User: A proline, set beside hydrophobic side chains and flanked by arginines, marks the site on this target, a PAS domain-containing protein from Rhodospirillales.

Target sequence: MSTPFRRITDDSFLTLCSAKVRRAYDYWNAKRGTRLMPSRADIDPSEIRDLLPGIILIDVAQDPLRLTYRLVGTDEVEARGYDPTGKDVREHVFAVTPEEGFRTYRTVVEMRRPIYDQEEVLAPNPRLSEVGSLAMPLSSDGETVNMLFAFVDYRRNR

Starting minibinder: MTREELKEEVKKDMRDFYDDEIAEIENPDDEIVERKIKDALVLAKFKYLKEHEKNPGDLSLDEVDEIINEAFREFAEEVRRER

The predicted pose of the binder on its target:
């Protein structure tokens, strides 16, 4: 059984996301200031220590688009049962379907703004369910996305 | 900065993070300890990806990543032995 998937491409997700997702967004938004996107250098993991278990960093190469897992938090590893670091996102993305998960990341690269996936998905490790995810772009030049900074909100089942 | 100097700096960062996190937890069990050990790795990799972007120096990103993994193995062994 799965909860219907909904990709939200505007800020309206803020009315329905969890407090941790809201905090991840607020952090990203504060770091970008007036720019379209913050850089990788703007993100300090010591300032978001409580979010680290759900964090995903993805390297973005463009033309052609290639997404590679750079780093995943401990909740993400536990949910998957393996560490996808270093692997191709298209082949390893976990979401309601792999295709929708990859499409969300591609959409973030194209729109250069945060995208929220409203979903509830029992993880391969049934101790966890994904109850939403936020993917946010990073750019070292202010125009081209070169990394994705995502937070996946997990609920521990029983 | 030399390879050995970076490794020792990374280990210190991991230890400092771990010690701060564990201090806030009353009677942590093995599962919690292992998660905080792994969180220290996540923090270190995130920090040094940030630092390498700002100032790459003489080490490649792959070399930095390898050194972080070496530091982690030593750090984790040290913490586990203390239990």
């Amino acid at each position: 059984m799965s909860t219907p998937f909904r990709r939200i491409t505007d800020d309206s997700f803020l009315t329905l996301c969890s407090a941790k997702v809201r905090r991840a967004y607020d952090y990203w938004n504060a770091k970008r200031g007036t720019r379209l996107m913050p850089s990788r250098a703007d993100i300090d993991p010591s300032e978001i220590r409580d979010l680290l278990p759900g964090i995903i960093l993805i390297d973005v190469a463009q033309d052609p688009l290639r997404l590679t897992y750079r780093l995943v938090g401990t909740d993400e590893v536990e949910a998957r049962g393996y560490d996808p670091t270093g692997k191709d996102v298209r082949e390893h993305v976990f979401a309601v379907t792999p295709e929708e998960g990859f499409r969300t990341y591609r959409t973030v690269v194209e729109m250069r703004r945060p995208i929220y996936d409203q979903e509830e998905v029992l993880a391969p490790n049934p101790r966890l369910s994904e109850v939403g995810s936020l993917a946010m772009p990073l750019s070292s030049d202010g125009e081209t996305v070169n990394m994705l900074f995502a937070f996946v909100d997990y609920r521990r089942n029983r | 900065m030399t390879r050995e100097e970076l490794k020792e700096e990374v280990k210190k960062d991991m230890r400092d993070f771990y010690d701060d996190e564990i201090a806030e937890i009353e009677n942590p069990d093995d599962e919690i300890v292992e998660r905080k050990i792994k969180d220290a790795l996540v923090l270190a990799k995130f920090k040094y990806l940030k630092e390498h972007e700002k100032n790459p120096g003489d080490l490649s990103l792959d070399e930095v990543d390898e050194i972080i993994n070496e530091a982690f193995r030593e750090f984790a062994e040290e913490v586990r032995r203390e239990r």

How do they meet?

Advisor: The binder's second helix lies across that proline, P45, while its first and third helices reach target R49 and R70. All structures and outcomes here are model predictions, so experiments might show something different. Each trial is compared with the baseline, the best design so far.

User: The first trial combines R35Y, K38D, L43K and K54A in helix 2. Binder R35 forms salt bridges with target D75 and E78, K38 touches target T74, L43 meets target P45 and L52, and K54 rests on target A41. Is this a stronger or weaker binder?

Advisor: Far weaker, as predicted, with no reliable placement on the target. Lost salt bridges or a lysine against hydrophobic surface could be responsible, but the substitutions cannot be separated.

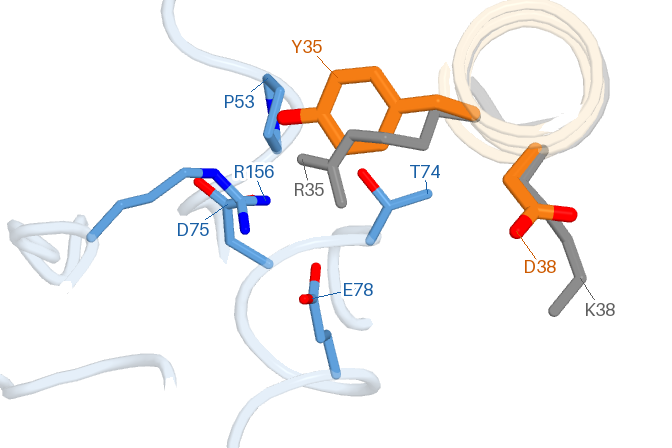
R35Y and K38D on the baseline pose, with old side chains gray, new ones orange, and target residues including T74, D75 and E78 blue. In every panel, a dashed line is a polar contact in that particular model; some don't hold up in repeat predictions, and the text doesn't count them.

User: Binder F46, in helix 2, nestles among target I43, P45, L57, L71 and F149. What does F46K do to affinity?

Advisor: It sharply lowers predicted affinity, and the bound arrangement becomes uncertain. This hydrophobic pocket probably offers nothing to repay stripping water from a charged amine.

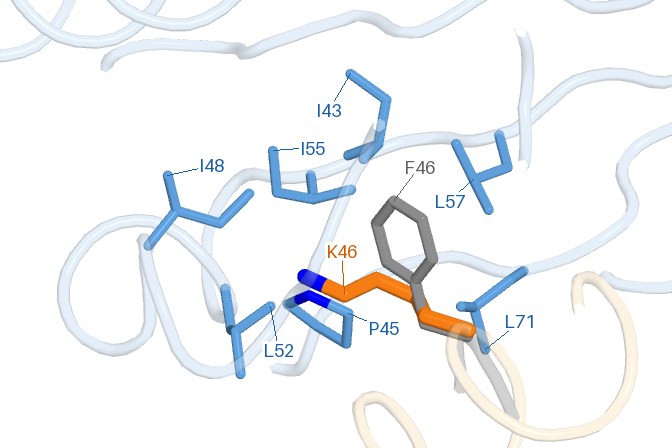
F46K on the baseline pose, with target I43, P45, L57 and L71.

User: Binder E21, in helix 1, lies against target R49 and pairs with its charge. Evaluate the effect of E21D.

Advisor: There is no discernible effect on computed affinity. The shorter aspartate keeps the salt bridge, which may be enough, and the contacts that shift elsewhere bring no net change.

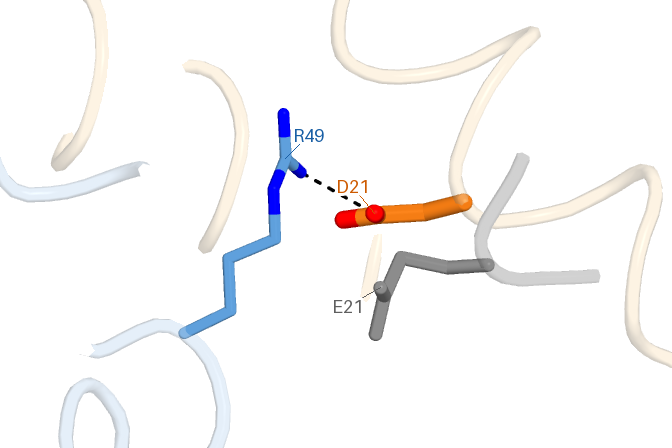
E21D beside target R49.

User: Tell me whether E21D, L43Q, K45I and F46K together affect binding. Binder K45 leans on target L71, and the others touch target R49 and the patch around P45.

Advisor: They seem to: modelled binding weakens greatly, and no convincing complex emerges. F46K alone does similar damage and could account for this. The starting design remains the baseline.

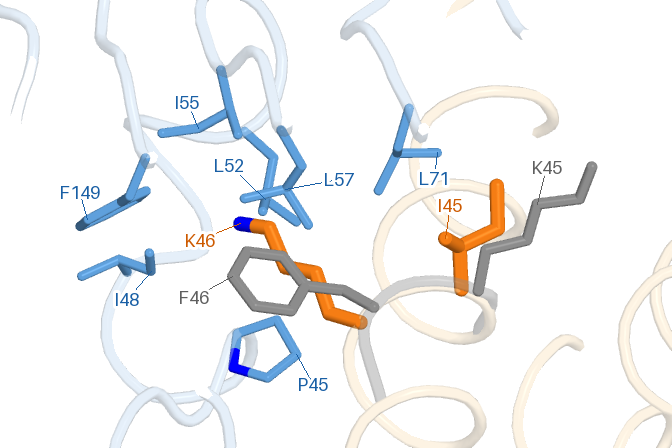
F46K and K45I on the baseline pose, with target P45, L57, L71 and F149.

User: Binder L43 covers target P45 and L52. Is the L43Y variant stronger or weaker?

Advisor: Far stronger in the prediction, so L43Y enters the baseline. Tyrosine keeps those contacts and adds target S46, while binder F46 now reaches target L52. The broad ring probably covers the proline patch better, and the gain comes even though binder R35 loses its salt bridges.

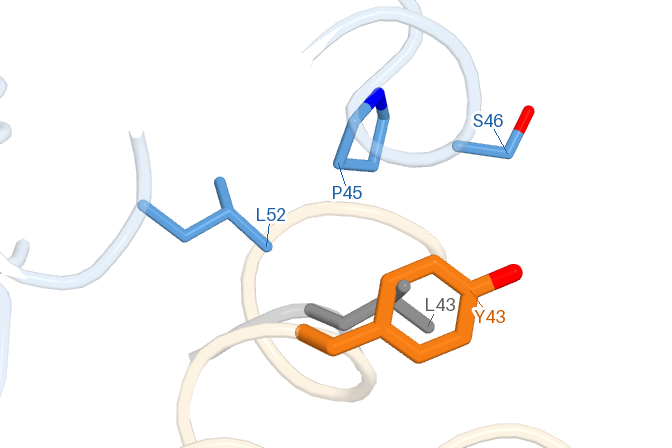
L43Y with target P45, S46 and L52.

User: Binder L61, in helix 3, just grazes target R70. What does L61E do to affinity?

Advisor: Nothing meaningful; predicted affinity holds steady, and leucine stays. Glutamate forms salt bridges with target R40 and R70, but surface charge pairs may only repay the cost of displacing water.

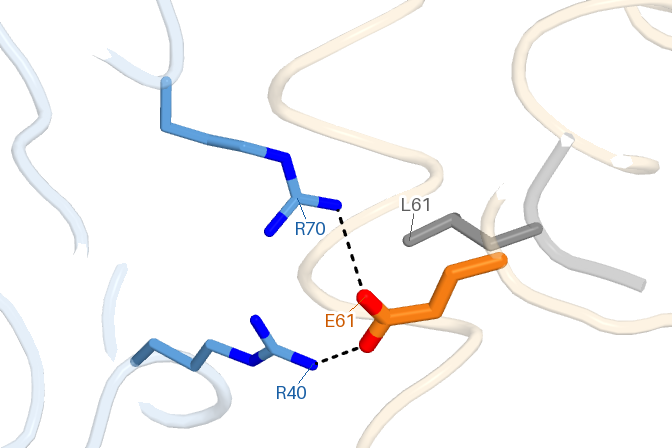
L61E with target R40 and R70.

User: In this baseline, binder D20 in helix 1 has a salt bridge to target R49. Evaluate D20S.

Advisor: Computed affinity is essentially unchanged. Serine hydrogen-bonds to the same arginine, suggesting that a neutral polar contact serves about as well.

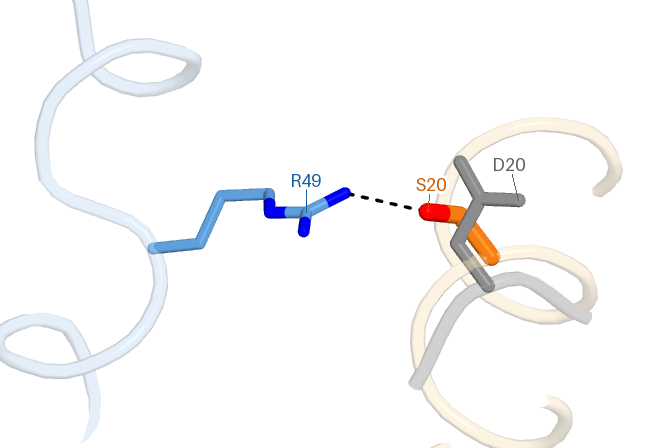
D20S beside target R49.

User: Binder L49, in helix 2, rests against target R40 and R70. Tell me whether L49A affects binding.

Advisor: It seems to: predicted binding weakens. Alanine only brushes target R40. Arginine has a hydrocarbon stem as well as a charged tip, and leucine is probably long enough to cover those stems.

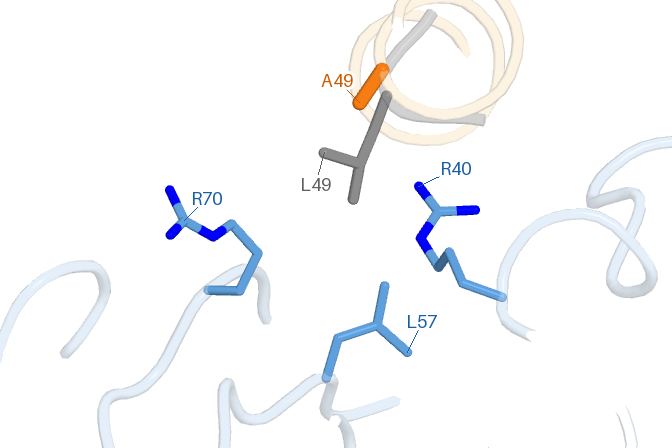
L49A with target R40, L57 and R70.

User: Consider R35L, D39A, K50G and E53R, all in helix 2. Binder R35 touches target R156, D39 hydrogen-bonds to target T74, K50 lies along target A41, I43 and D44, and E53 pairs with target R40. Stronger or weaker?

Advisor: Far weaker, by prediction. Binder L35 meets target T74, while A39 and G50 hardly reach the target. Binder R53 touches target R40 and M147 and pairs with D59, but sits near the positive R70. Repulsion, lost packing and a helix loosened by glycine may all contribute.

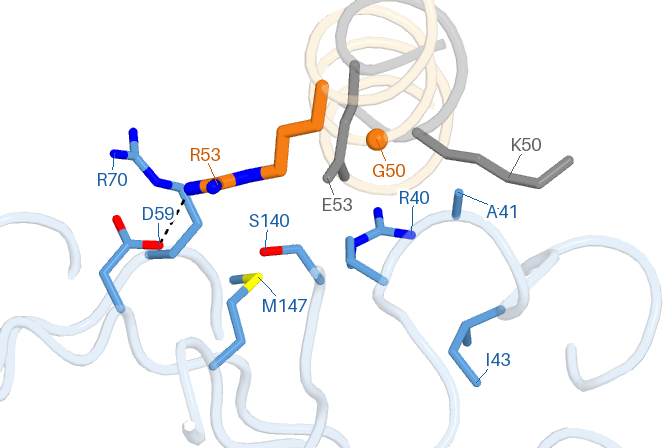
E53R and K50G with target R40, A41, D59, R70 and M147.

User: Binder V42, in helix 2, sits against target L71 and G73. What does V42I do to affinity?

Advisor: It lowers modelled affinity. Isoleucine touches the same residues, and binder R35 even regains a salt bridge to target E78, so the contacts do not explain the loss. Perhaps the helix lies too close to the target's glycine to fit an extra methyl group comfortably.

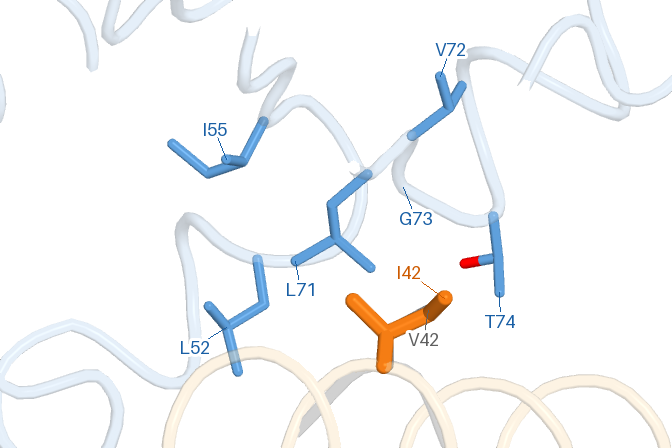
V42I with target L71, G73 and T74.

User: Evaluate D20Q, again replacing the binder aspartate paired with target R49.

Advisor: No discernible effect is predicted. Glutamine lies against the arginine and hydrogen-bonds to it. As with serine, the result suggests that the negative charge here is dispensable.

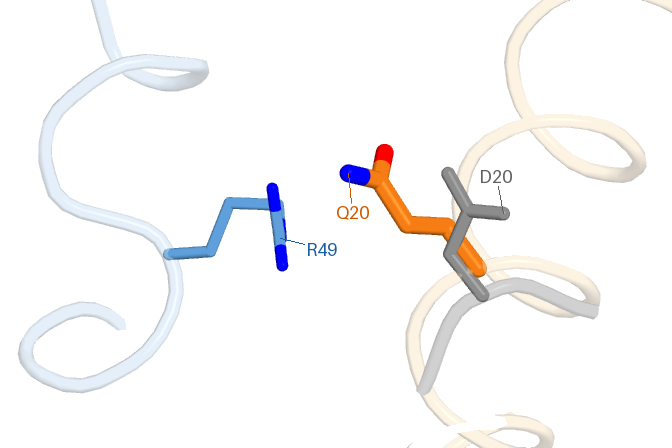
D20Q beside target R49.

User: Binder E21 also pairs with target R49. Tell me whether E21L affects binding.

Advisor: It doesn't appear to in the model. Leucine makes no lasting target contact, and binder K50 trades packing on target A41 and I43 for a hydrogen bond to the I43 backbone. Neighbouring binder acids may keep the arginine satisfied.

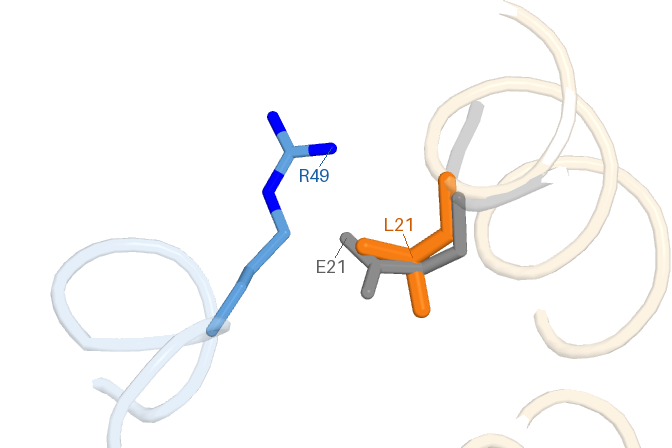
E21L with target R49.

User: Binder D65, in helix 3, has no stable contact with the target. Is the D65K variant stronger or weaker?

Advisor: Stronger, as computed, and D65K joins L43Y in the baseline. Lysine has no stable target contact either. Binder K50 shifts to bond with the backbone of target I43, but it does so with E21L too, without benefit. The contacts leave this gain unexplained; an effect on the binder's own helix or charge balance is possible.

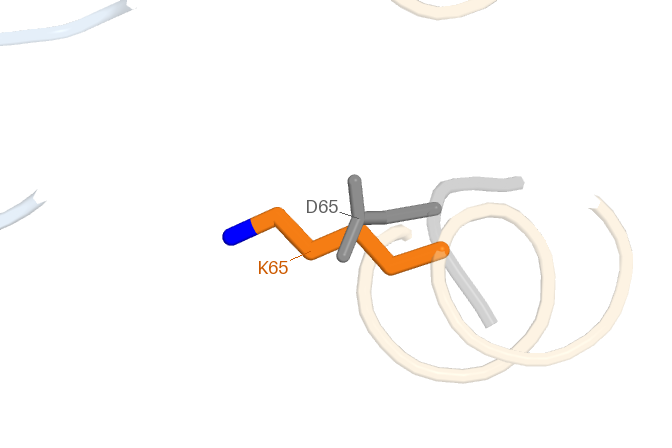
D65K, with no target residue near enough to draw.

User: Binder L61 now sits clear of the target. What does L61E do to affinity on this baseline?

Advisor: Nothing meaningful; expected affinity holds steady. Glutamate pairs with target R70, and again a new salt bridge brings no evident advantage.

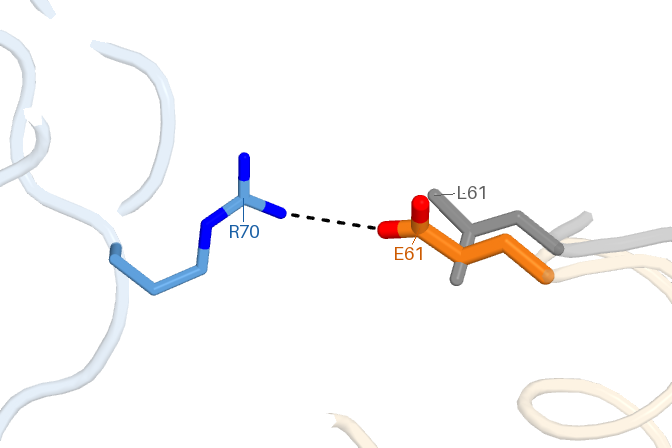
L61E beside target R70.

User: Binder K45, in helix 2, leans on target L71. Evaluate K45E.

Advisor: Predicted affinity decreases steeply. Glutamate scarcely reaches that leucine, and binder F46 loses contact with target I55. Lysine's long hydrocarbon stem probably supplies packing that a shorter acid cannot, and the reversed charge may also be unwelcome near target D83.

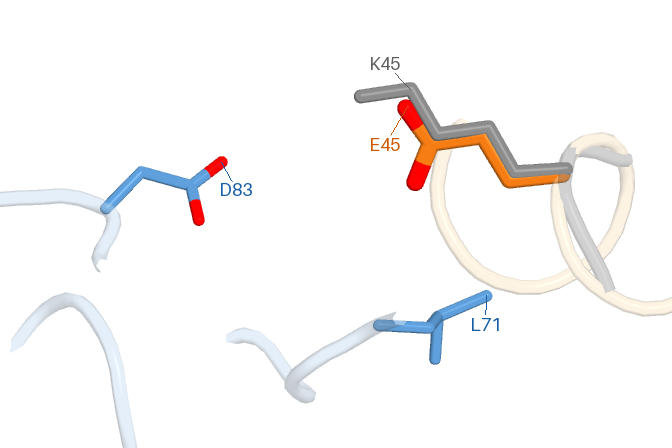
K45E with target L71 and D83.

User: Binder V33, in helix 2, makes no persistent target contact. Tell me whether V33I affects binding.

Advisor: It doesn't appear to in the prediction. Isoleucine also stays off the interface, which likely explains why the added bulk is tolerated.

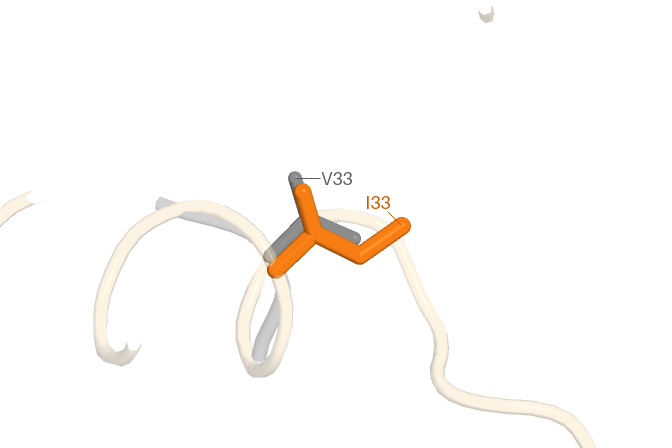
V33I, with no target residue within drawing range.

User: Take R35M, K38S, V42I and F46M together. Binder R35 touches target R156, K38 skims target T74, V42 meets target G73, and F46 fills the hydrophobic pocket. Stronger or weaker?

Advisor: Far weaker in the model. Binder M35 leaves the interface, S38 and I42 meet target T74, and E53 loses its salt bridge to target R40. Binder M46 gains a backbone hydrogen bond to target R40 but gives up target I43, L52 and I55. A less filled pocket plausibly adds to the penalty V42I shows alone.

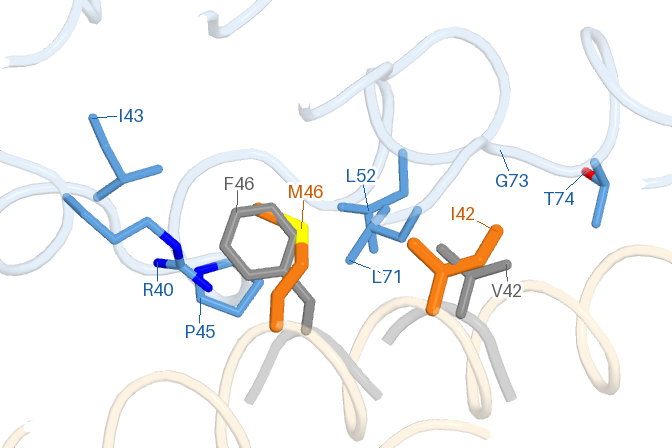
F46M and V42I with target I43, P45, L52, L71 and G73.

User: What do E24Y, E31Y, D39L and L61E do to affinity? Binder E24, in a loop, pairs with target R49. In helix 2, E31 pairs with target R127 but lies near the like-charged E78, and binder D39 hydrogen-bonds to target T74. Binder L61 has no steady partner.

Advisor: They raise predicted affinity, and all are carried forward. Binder L39 packs against target L52, P53 and T74. Binder Y31 hydrogen-bonds to target E78 and R156 and rests on R127. Binder Y24 makes no lasting contact, E61 pairs with target R70, and R35 regains its bridges to target D75 and E78. Wider hydrophobic coverage and relief of repulsion are plausible causes, but no single substitution can take the credit, and L61E alone is neutral.

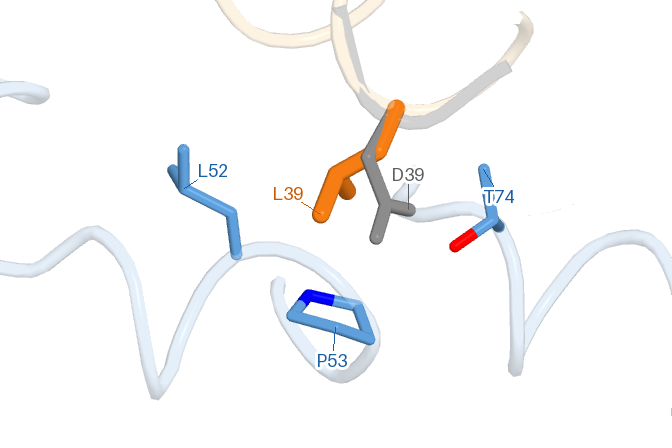
D39L with target L52, P53 and T74.

User: Which design ranks best overall?

Advisor: The one carrying E24Y, E31Y, D39L, L43Y, L61E and D65K. It is predicted to bind far better than the start, with a confidently modelled interface.

Its sequence: MTREELKEEVKKDMRDFYDDEIAYIENPDDYIVERKIKLALVYAKFKYLKEHEKNPGDLSEDEVKEIINEAFREFAEEVRRER

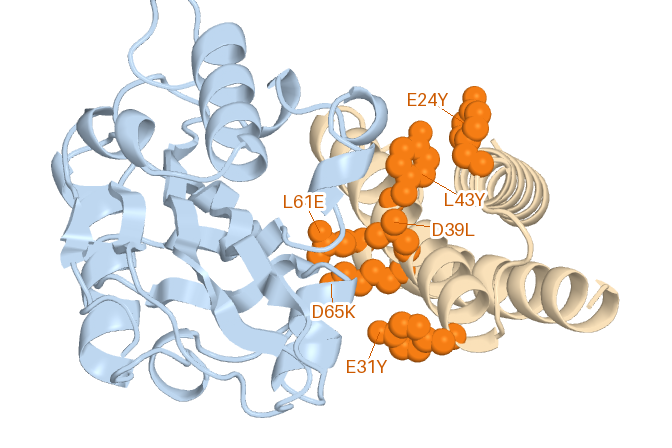
The whole final complex, with the target pale blue, the binder pale orange and side chains that differ from the start as orange spheres.

User: What does this target want from a binder?

Advisor: The predictions favor a helix with an aromatic centre: binder F46 in the hydrophobic pocket and Y43 over target P45, S46 and L52. Around it, they favor a compact V42 against target G73, a long K45 over target L71, and leucine over alanine at binder position 49. Binder L39 and Y31 belong to a favorable combination, while K50 and E53 suit the edge near target R40, though none of these is tested alone.

The binder's rim is more forgiving: positions 20, 21 and 61 gain or lose salt bridges with little computed effect. The predictions argue against a charge in the pocket, an acid at binder position 45, extra bulk at 42 and a trimmed side chain at 49.